# Side-chain swaps in a minibinder against XerD

The target is the site-specific recombinase XerD from Alphaproteobacteria.

Target sequence: MTTSIIPAGSVSPLRQRLIADMTMRRFSAETQRNYLRDVGRLASFLGRSPDTASVEDLRRFQIALQEAGLGVPTMNAIVSALRFFFVHTIDRPDLARKLVRLRYPRSLPDVLSPDEVRRLLCKTACNDGPLGGV

Starting binder: SVTLGDLQSQLDPIAHDAEMMKEEIEEALESDISDEEARELVEEMREFVDFIRYEFDRFERSLARYERQLQ

Predicted complex (target, then binder):
Amino acid sequence: MTTSIIPAGSVSPLRQRLIADMTMRRFSAETQRNYLRDVGRLASFLGRSPDTASVEDLRRFQIALQEAGLGVPTMNAIVSALRFFFVHTIDRPDLARKLVRLRYPRSLPDVLSPDEVRRLLCKTACNDGPLGGV
Amino acid sequence: SVTLGDLQSQLDPIAHDAEMMKEEIEEALESDISDEEARELVEEMREFVDFIRYEFDRFERSLARYERQLQ
Repeated sequence: MTTSIIPAGSVSPLRQRLIADMTMRRFSAETQRNYLRDVGRLASFLGRSPDTASVEDLRRFQIALQEAGLGVPTMNAIVSALRFFFVHTIDRPDLARKLVRLRYPRSLPDVLSPDEVRRLLCKTACNDGPLGGV
Repeated sequence: SVTLGDLQSQLDPIAHDAEMMKEEIEEALESDISDEEARELVEEMREFVDFIRYEFDRFERSLARYERQLQ
């Protein structure tokens, strides 16, 4: 027994398809590494294959990223990676549309507060707070 | 320091998101979408513009730093 053989299924078919899709589009090695990491974050959060994600899973995932302290640029980069995966690798553009991008504070009038960011990621107004009041 | 590889990598999400937005508009044109679906698409297009503005500004700053390194 002179050489180990890579076991069947050592690289998931889904991961291989994602790599092929990125390679076909000539993504840099760094971008491919980042996208694989970001799809891997979703898989780790779910505890199962990322193609099994539901809309609610994606919402909870993005809230968890916010609570882990990720900044807006990083969270939006993760959205780009996941949208690529959902659209091109697993043909779920419906899930891609459910991912929320946070507005970056370059729109001049005001910077969003951490509370405003959290409320946007919740998809609905935070119901535990006062409604419409000061 | 900034490298050409860094600049290339910053362009990847810009190019990919632009291509995906264009494909989504093509699908909408082929599907004869409702007004409500069109309003949702407009919201997605506005989010796309915000993202591109940020990423392009980041690229411009990186490019400026790269140019300074060449001096």

Every structure here was predicted, and the verdicts on binding were computed from those structures rather than measured.

## 1. Glu47Asn

The binder bearing Glu47Asn was predicted to underperform the starting design. Glu47, on the binder's second helix, had only grazed target Arg101, and the mutant could not be placed with confidence. Losing a negative charge near arginine may have mattered, but so faint a contact explains little.

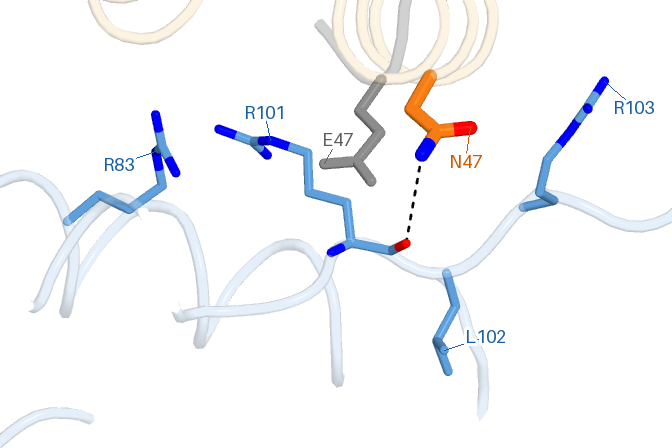
Glu47Asn near target Arg83, Arg101 and Arg103, with the old side chain gray, the new one orange and target residues blue. Here and below, any dashes link polar atoms that lie close in one sampled model; the description keeps to bonds found in a majority of the models.

## 2. Gln8Leu

For the Gln8Leu mutant, predicted affinity fell relative to the best design so far, still the starting one. Gln8, on the first helix, had rested against Ser28 in a target loop. With leucine, no reliable pose emerged, perhaps because a hydrocarbon side chain suits this polar spot poorly.

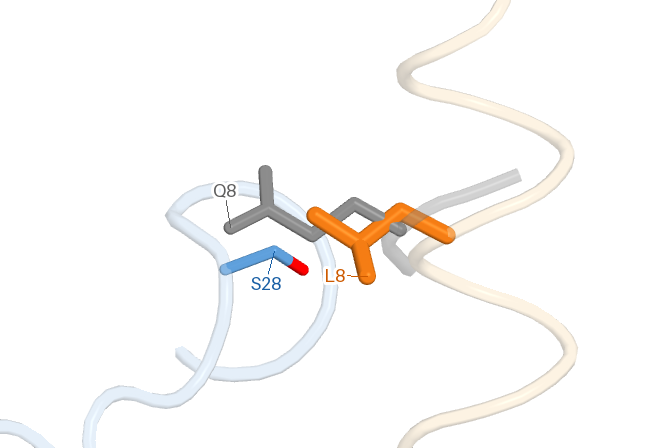
Gln8Leu beside target Ser28.

## 3. Ser9Glu

Ser9Glu diminished modelled binding. The first-helix serine had hydrogen-bonded to target Ser28 and Glu30, and the mutant's placement was uncertain. Glutamate cannot donate hydrogen bonds as a hydroxyl does, and it would probably repel Glu30.

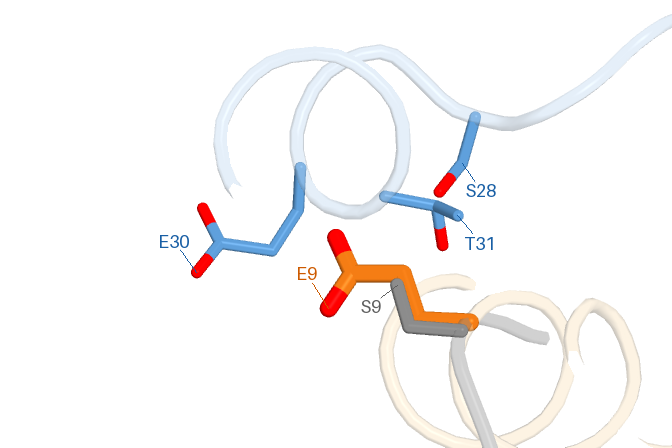
Ser9Glu with target Ser28, Glu30 and Thr31.

## 4. Met20Ser

The Met20Ser mutant was a worse predicted binder than the best design so far. Met20, on the first helix, had lain against target Arg83, Phe84, Val87 and His88. Serine gave no dependable pose and was probably too small and polar to cover this partly hydrophobic patch.

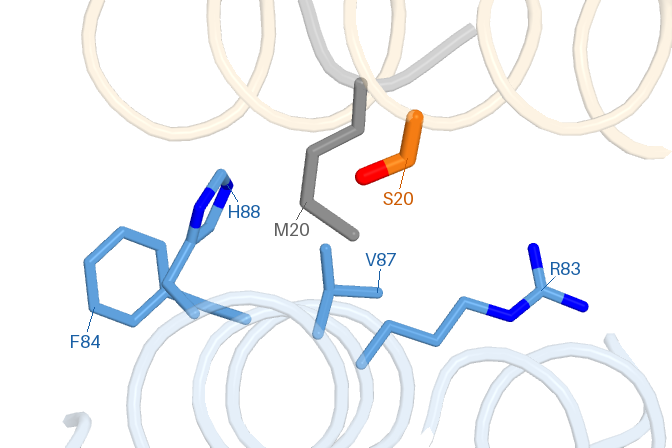
Met20Ser facing target Arg83, Phe84, Val87 and His88.

## 5. Asp17Glu + Glu47Ser

The binder bearing Asp17Glu + Glu47Ser outperformed the best design so far in the predictions. On the first helix, Asp17 had made a hydrogen bond to target Ser80 and a salt bridge to Arg101. The longer glutamate kept both, leaned on Ser80 and Arg83, and formed a salt bridge with Arg83 too. Ser47 turned a glancing contact with target Arg101 into a hydrogen bond.

The pose shifted, costing binder Ser9 its bond to target Ser28 and bringing binder Arg46 near the like-charged target Arg103. Neither swap could be credited alone, and both were carried forward.

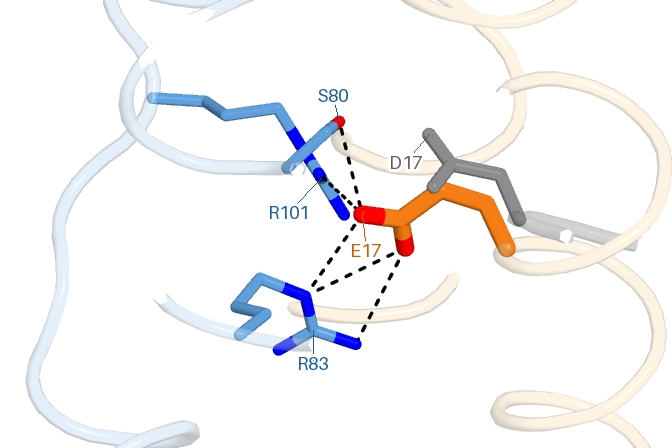
Asp17Glu with target Ser80, Arg83 and Arg101.

## 6. Asp12Gln

For the Asp12Gln mutant, predicted affinity fell sharply below that of the best design so far. Asp12, on the first helix, had nestled against target Phe27 and Thr31, hydrogen-bonding to the Ser28 backbone and the Ser28 and Thr31 side chains. A short carboxylate is well suited to accepting such closely grouped bonds. Glutamine, longer and neutral, probably could not reproduce them, and no trustworthy pose was found.

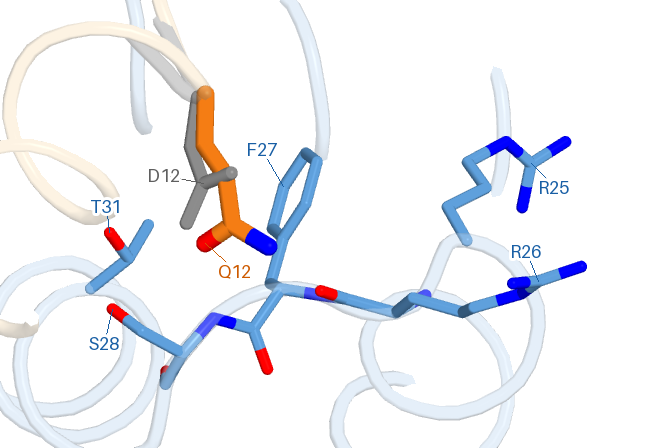
Asp12Gln, laid onto the earlier pose, near target Phe27, Ser28 and Thr31.

## 7. Asp12Ala + Asp50Glu

Asp12Ala + Asp50Glu greatly diminished computed binding and left the pose unresolved. Alanine cannot make the side-chain hydrogen bonds of Asp12, whereas Asp50, on the second helix, had merely brushed target Tyr104. Position 12 was therefore the likelier cause, though the swaps were not separated.

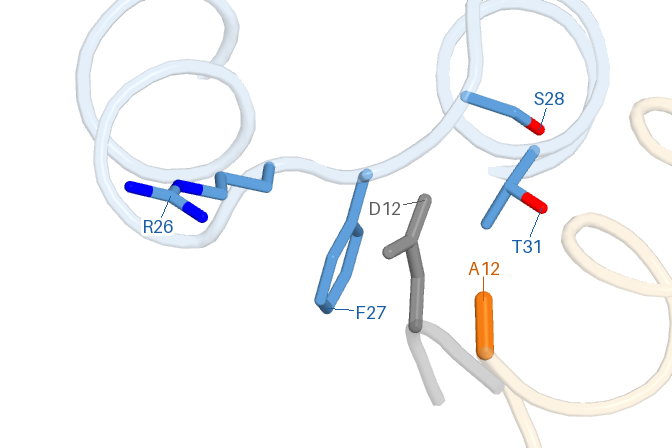
Asp12Ala near target Phe27, Ser28 and Thr31.

## 8. His16Trp + Met20Leu

The His16Trp + Met20Leu mutant was a better predicted binder than the best design so far. His16, on the first helix, had sat against target Phe27, Tyr35, Ser80 and Phe84. Tryptophan preserved its hydrogen bond to Tyr35, gave up the packing on that ring, and extended to Arg83 and His88. Leu20 touched only target Val87, where methionine had also reached Arg83 and His88.

The larger ring thus seemed to take over surface from its neighbour, although neither swap was tested alone. Elsewhere, binder Asp50 settled against target Tyr104, and binder Glu17 stopped packing on target Arg83. Both swaps were kept.

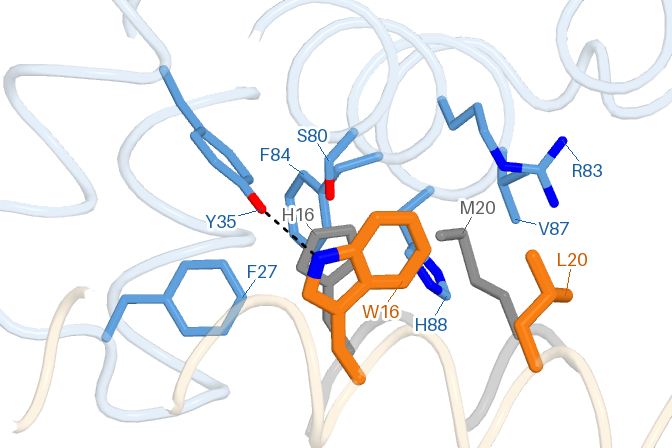
His16Trp + Met20Leu among target Phe27, Tyr35, Arg83, Phe84, Val87 and His88.

## 9. Gln8Thr + Glu17Gln

The binder bearing Gln8Thr + Glu17Gln was predicted to underperform the best design so far by a wide margin, and it had no convincing pose. Gln8 had been hydrogen-bonding to the backbone of target Arg26, which threonine may be too short to reach. Gln17 lacked the charge for salt bridges to target Arg83 and Arg101. Either loss could have been responsible.

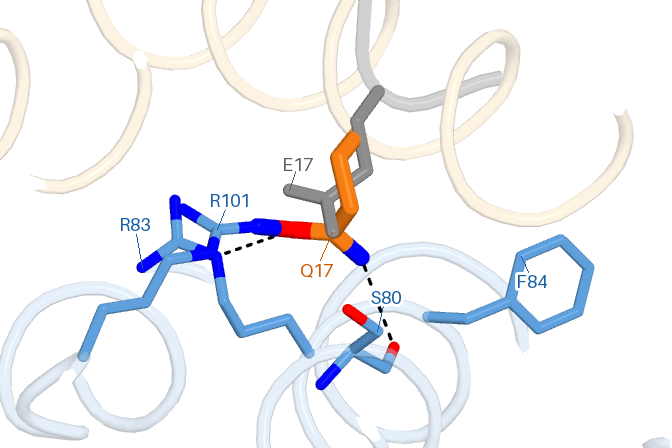
Glu17Gln with target Ser80, Arg83 and Arg101.

## 10. Asp12Met + Glu17Asp

For the Asp12Met + Glu17Asp mutant, expected affinity dropped steeply. No pose was well supported. Methionine removed the carboxylate that bonded to target Ser28 and Thr31. Aspartate at position 17 had reached target Ser80 and Arg101 in the starting design, so it seemed the milder change, but its share was unknown.

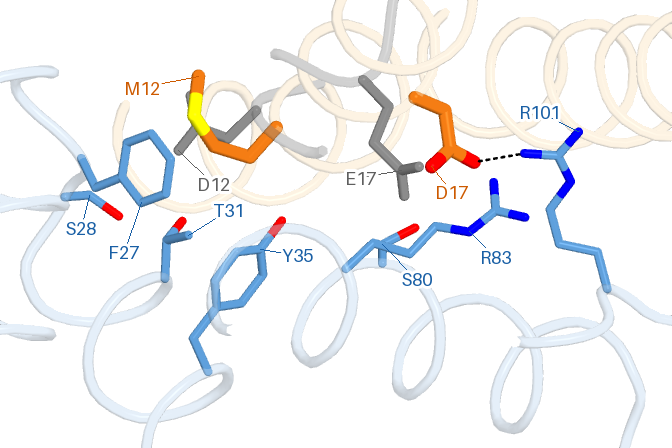
Asp12Met + Glu17Asp with target Ser28, Thr31, Ser80, Arg83 and Arg101.

## 11. Glu17Met

Glu17Met strongly diminished predicted binding, leaving the binder's position in doubt. Methionine has a similar reach to glutamate but cannot form salt bridges with target Arg83 and Arg101, and it is a poor hydrogen-bond partner for Ser80. This single swap suggested that the carboxylate mattered, and that length alone was not enough.

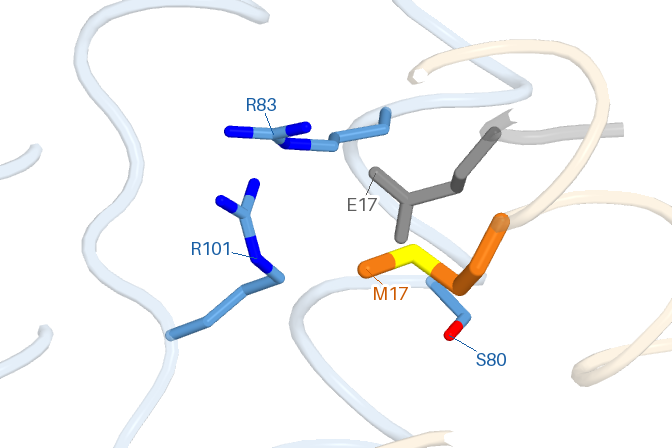
Glu17Met beside target Ser80, Arg83 and Arg101.

## 12. Asp12Tyr + Glu44Gln

The Asp12Tyr + Glu44Gln mutant was a far worse predicted binder than the best design so far, and could not be placed reliably. A bulky ring probably did not fit the niche that Asp12 occupied beside target Phe27, Ser28 and Thr31. On the second helix, Gln44 also removed the charge behind a salt bridge to target Arg83, so the cause remained ambiguous.

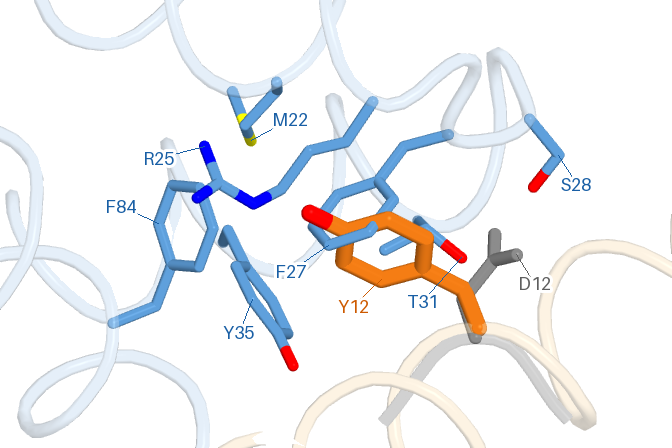
Asp12Tyr, laid onto the earlier pose, near target Phe27, Ser28 and Thr31.

## 13. Glu17Asp + Phe51Asp

The binder bearing Glu17Asp + Phe51Asp fell well short of the best design so far in the modelling. Its pose was uncertain. Phe51, on the second helix, had lain against target Arg101, and aspartate offered a complementary charge but no broad ring to cover the arginine. Shortening Glu17 may also have put target Arg83 out of reach.

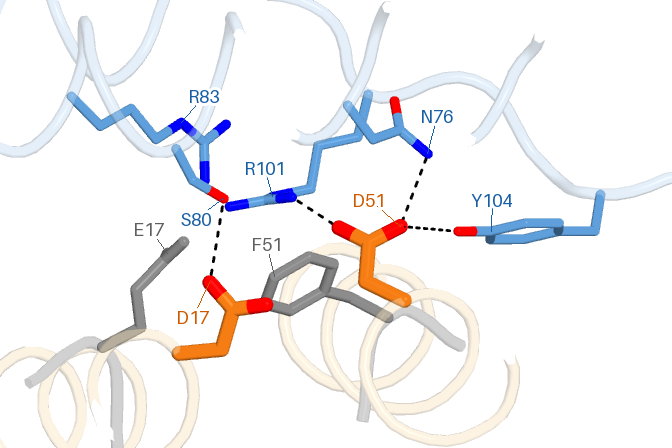
Glu17Asp + Phe51Asp with target Ser80, Arg83, Arg101 and Tyr104.

## 14. Pro13Asn + Trp16Lys

For the Pro13Asn + Trp16Lys mutant, computed affinity fell a long way, and no credible pose remained. Pro13, on the first helix, had only skimmed target Tyr35 and Ser80. Lys16 was the more plausible cause, since it replaced a ring lying against target Phe27, Phe84 and His88 and put a positive charge near Arg83.

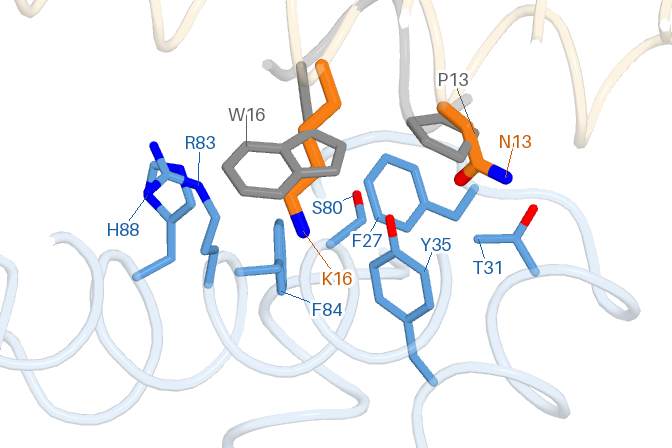
Pro13Asn + Trp16Lys, laid onto the earlier pose, near target Phe27, Tyr35, Arg83 and Phe84.

## 15. Arg46Tyr

Arg46Tyr greatly enhanced predicted binding. Arg46, on the second helix, had sat close to target Arg103. Tyrosine made no lasting target contact, so the gain probably came from relieving repulsion.

The pose shifted, and binder Ser9 regained its hydrogen bond to target Ser28. Binder Asp50 bonded to the backbone of target Tyr104, and binder Phe51 packed against that residue, while binder Glu17 stopped leaning on target Ser80. This mutant became the best design so far.

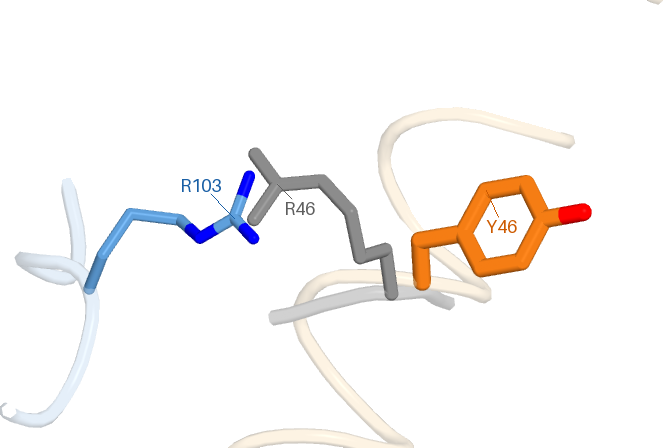
Arg46Tyr near target Arg103.

## 16. Glu17Met + Tyr54Phe

The Glu17Met + Tyr54Phe mutant was a much worse predicted binder than the best design so far, with no dependable pose. Tyr54, on the second helix, had rested on target Pro73 and Tyr104, as phenylalanine might also do. Glu17Met had already been very costly alone, so little could be learned about the tyrosine hydroxyl.

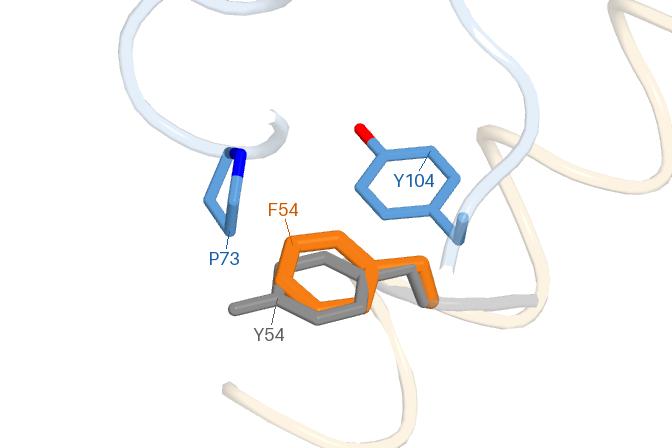
Tyr54Phe beside target Pro73 and Tyr104.

## 17. Phe51Ser

The binder bearing Phe51Ser was predicted to underperform the best design so far badly. Serine hydrogen-bonded to target Asn76 and Arg101 but gave up the ring's packing on Arg101 and Tyr104. Binder Glu17 lost its salt bridges to target Arg83 and Arg101, and binder Trp16 lost its bond to target Tyr35. New contacts from binder Trp16 and Leu20 did not compensate. The ring may have been steadying the wider interface, including the arginine that Glu17 paired with.

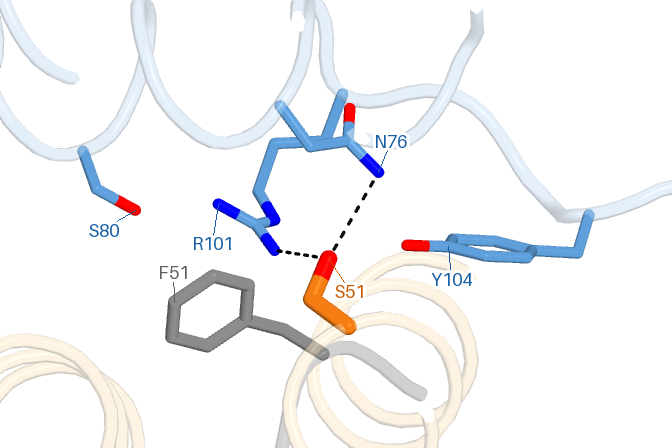
Phe51Ser with target Asn76, Ser80, Arg101 and Tyr104.

## 18. Glu44Tyr

For the Glu44Tyr mutant, predicted affinity rose above that of the best design so far. Glu44 had by then only a marginal contact with target Arg97. Tyrosine packed against both Arg83 and Arg97, plausibly because an aromatic face suits arginine's long chain and flat, charged tip.

Binder Gln8, Glu24 and Ser47 gained polar contacts with target Arg26, Arg97 and Arg83, respectively. The swap was kept, even though binder Glu17 lost its salt bridge to target Arg83, and binder Asp50 and Phe51 lost their recently gained contacts with target Tyr104.

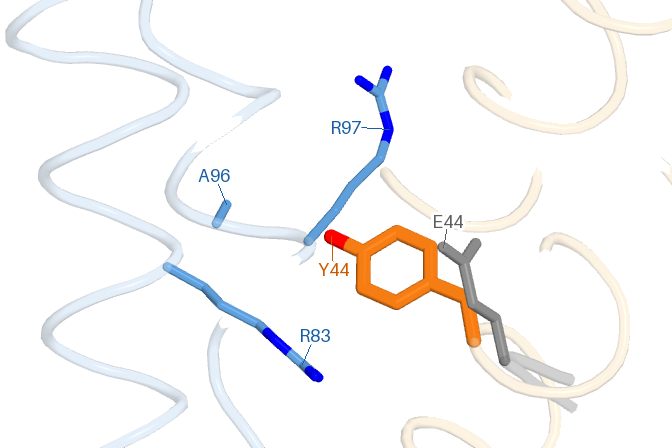
Glu44Tyr with target Arg83, Ala96 and Arg97.

## What this target wants from a binder

The best design overall carried His16Trp + Asp17Glu + Met20Leu + Glu44Tyr + Arg46Tyr + Glu47Ser. It had a confidently modelled interface and was predicted to bind far better than the starting design.

Final binder: SVTLGDLQSQLDPIAWEAELMKEEIEEALESDISDEEARELVEYMYSFVDFIRYEFDRFERSLARYERQLQ

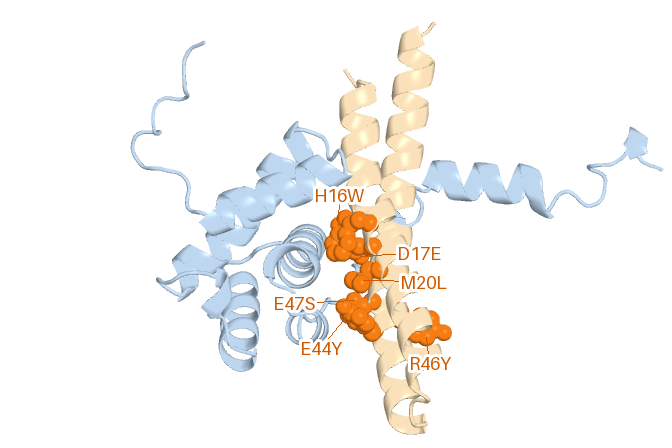
The final complex, with the target pale blue, the binder pale orange and the side chains that differ from the start as orange spheres.

On the binder's first helix, the predictions favor Gln8, Ser9 and especially Asp12 as polar partners for the target stretch from Arg26 to Thr31. They favor a large aromatic at position 16 against target Phe27 and Phe84, with a hydrophobic residue at 20 over Val87; tryptophan and leucine were supported as a pair. Position 17 appears to need a carboxylate directed at target Ser80 and Arg101.

On the second helix, they favor rings against the target's arginines: Tyr44 on Arg83 and Arg97, and Phe51 on Arg101. Ser47 adds hydrogen bonds and Tyr54 covers target Pro73 and Tyr104, though neither was shown to be essential.

The predictions argue against a positive charge at binder position 46 near target Arg103, an acid at position 9 near target Glu30, replacing Asp12, removing the charge at 17, and putting small polar side chains at 20 or 51.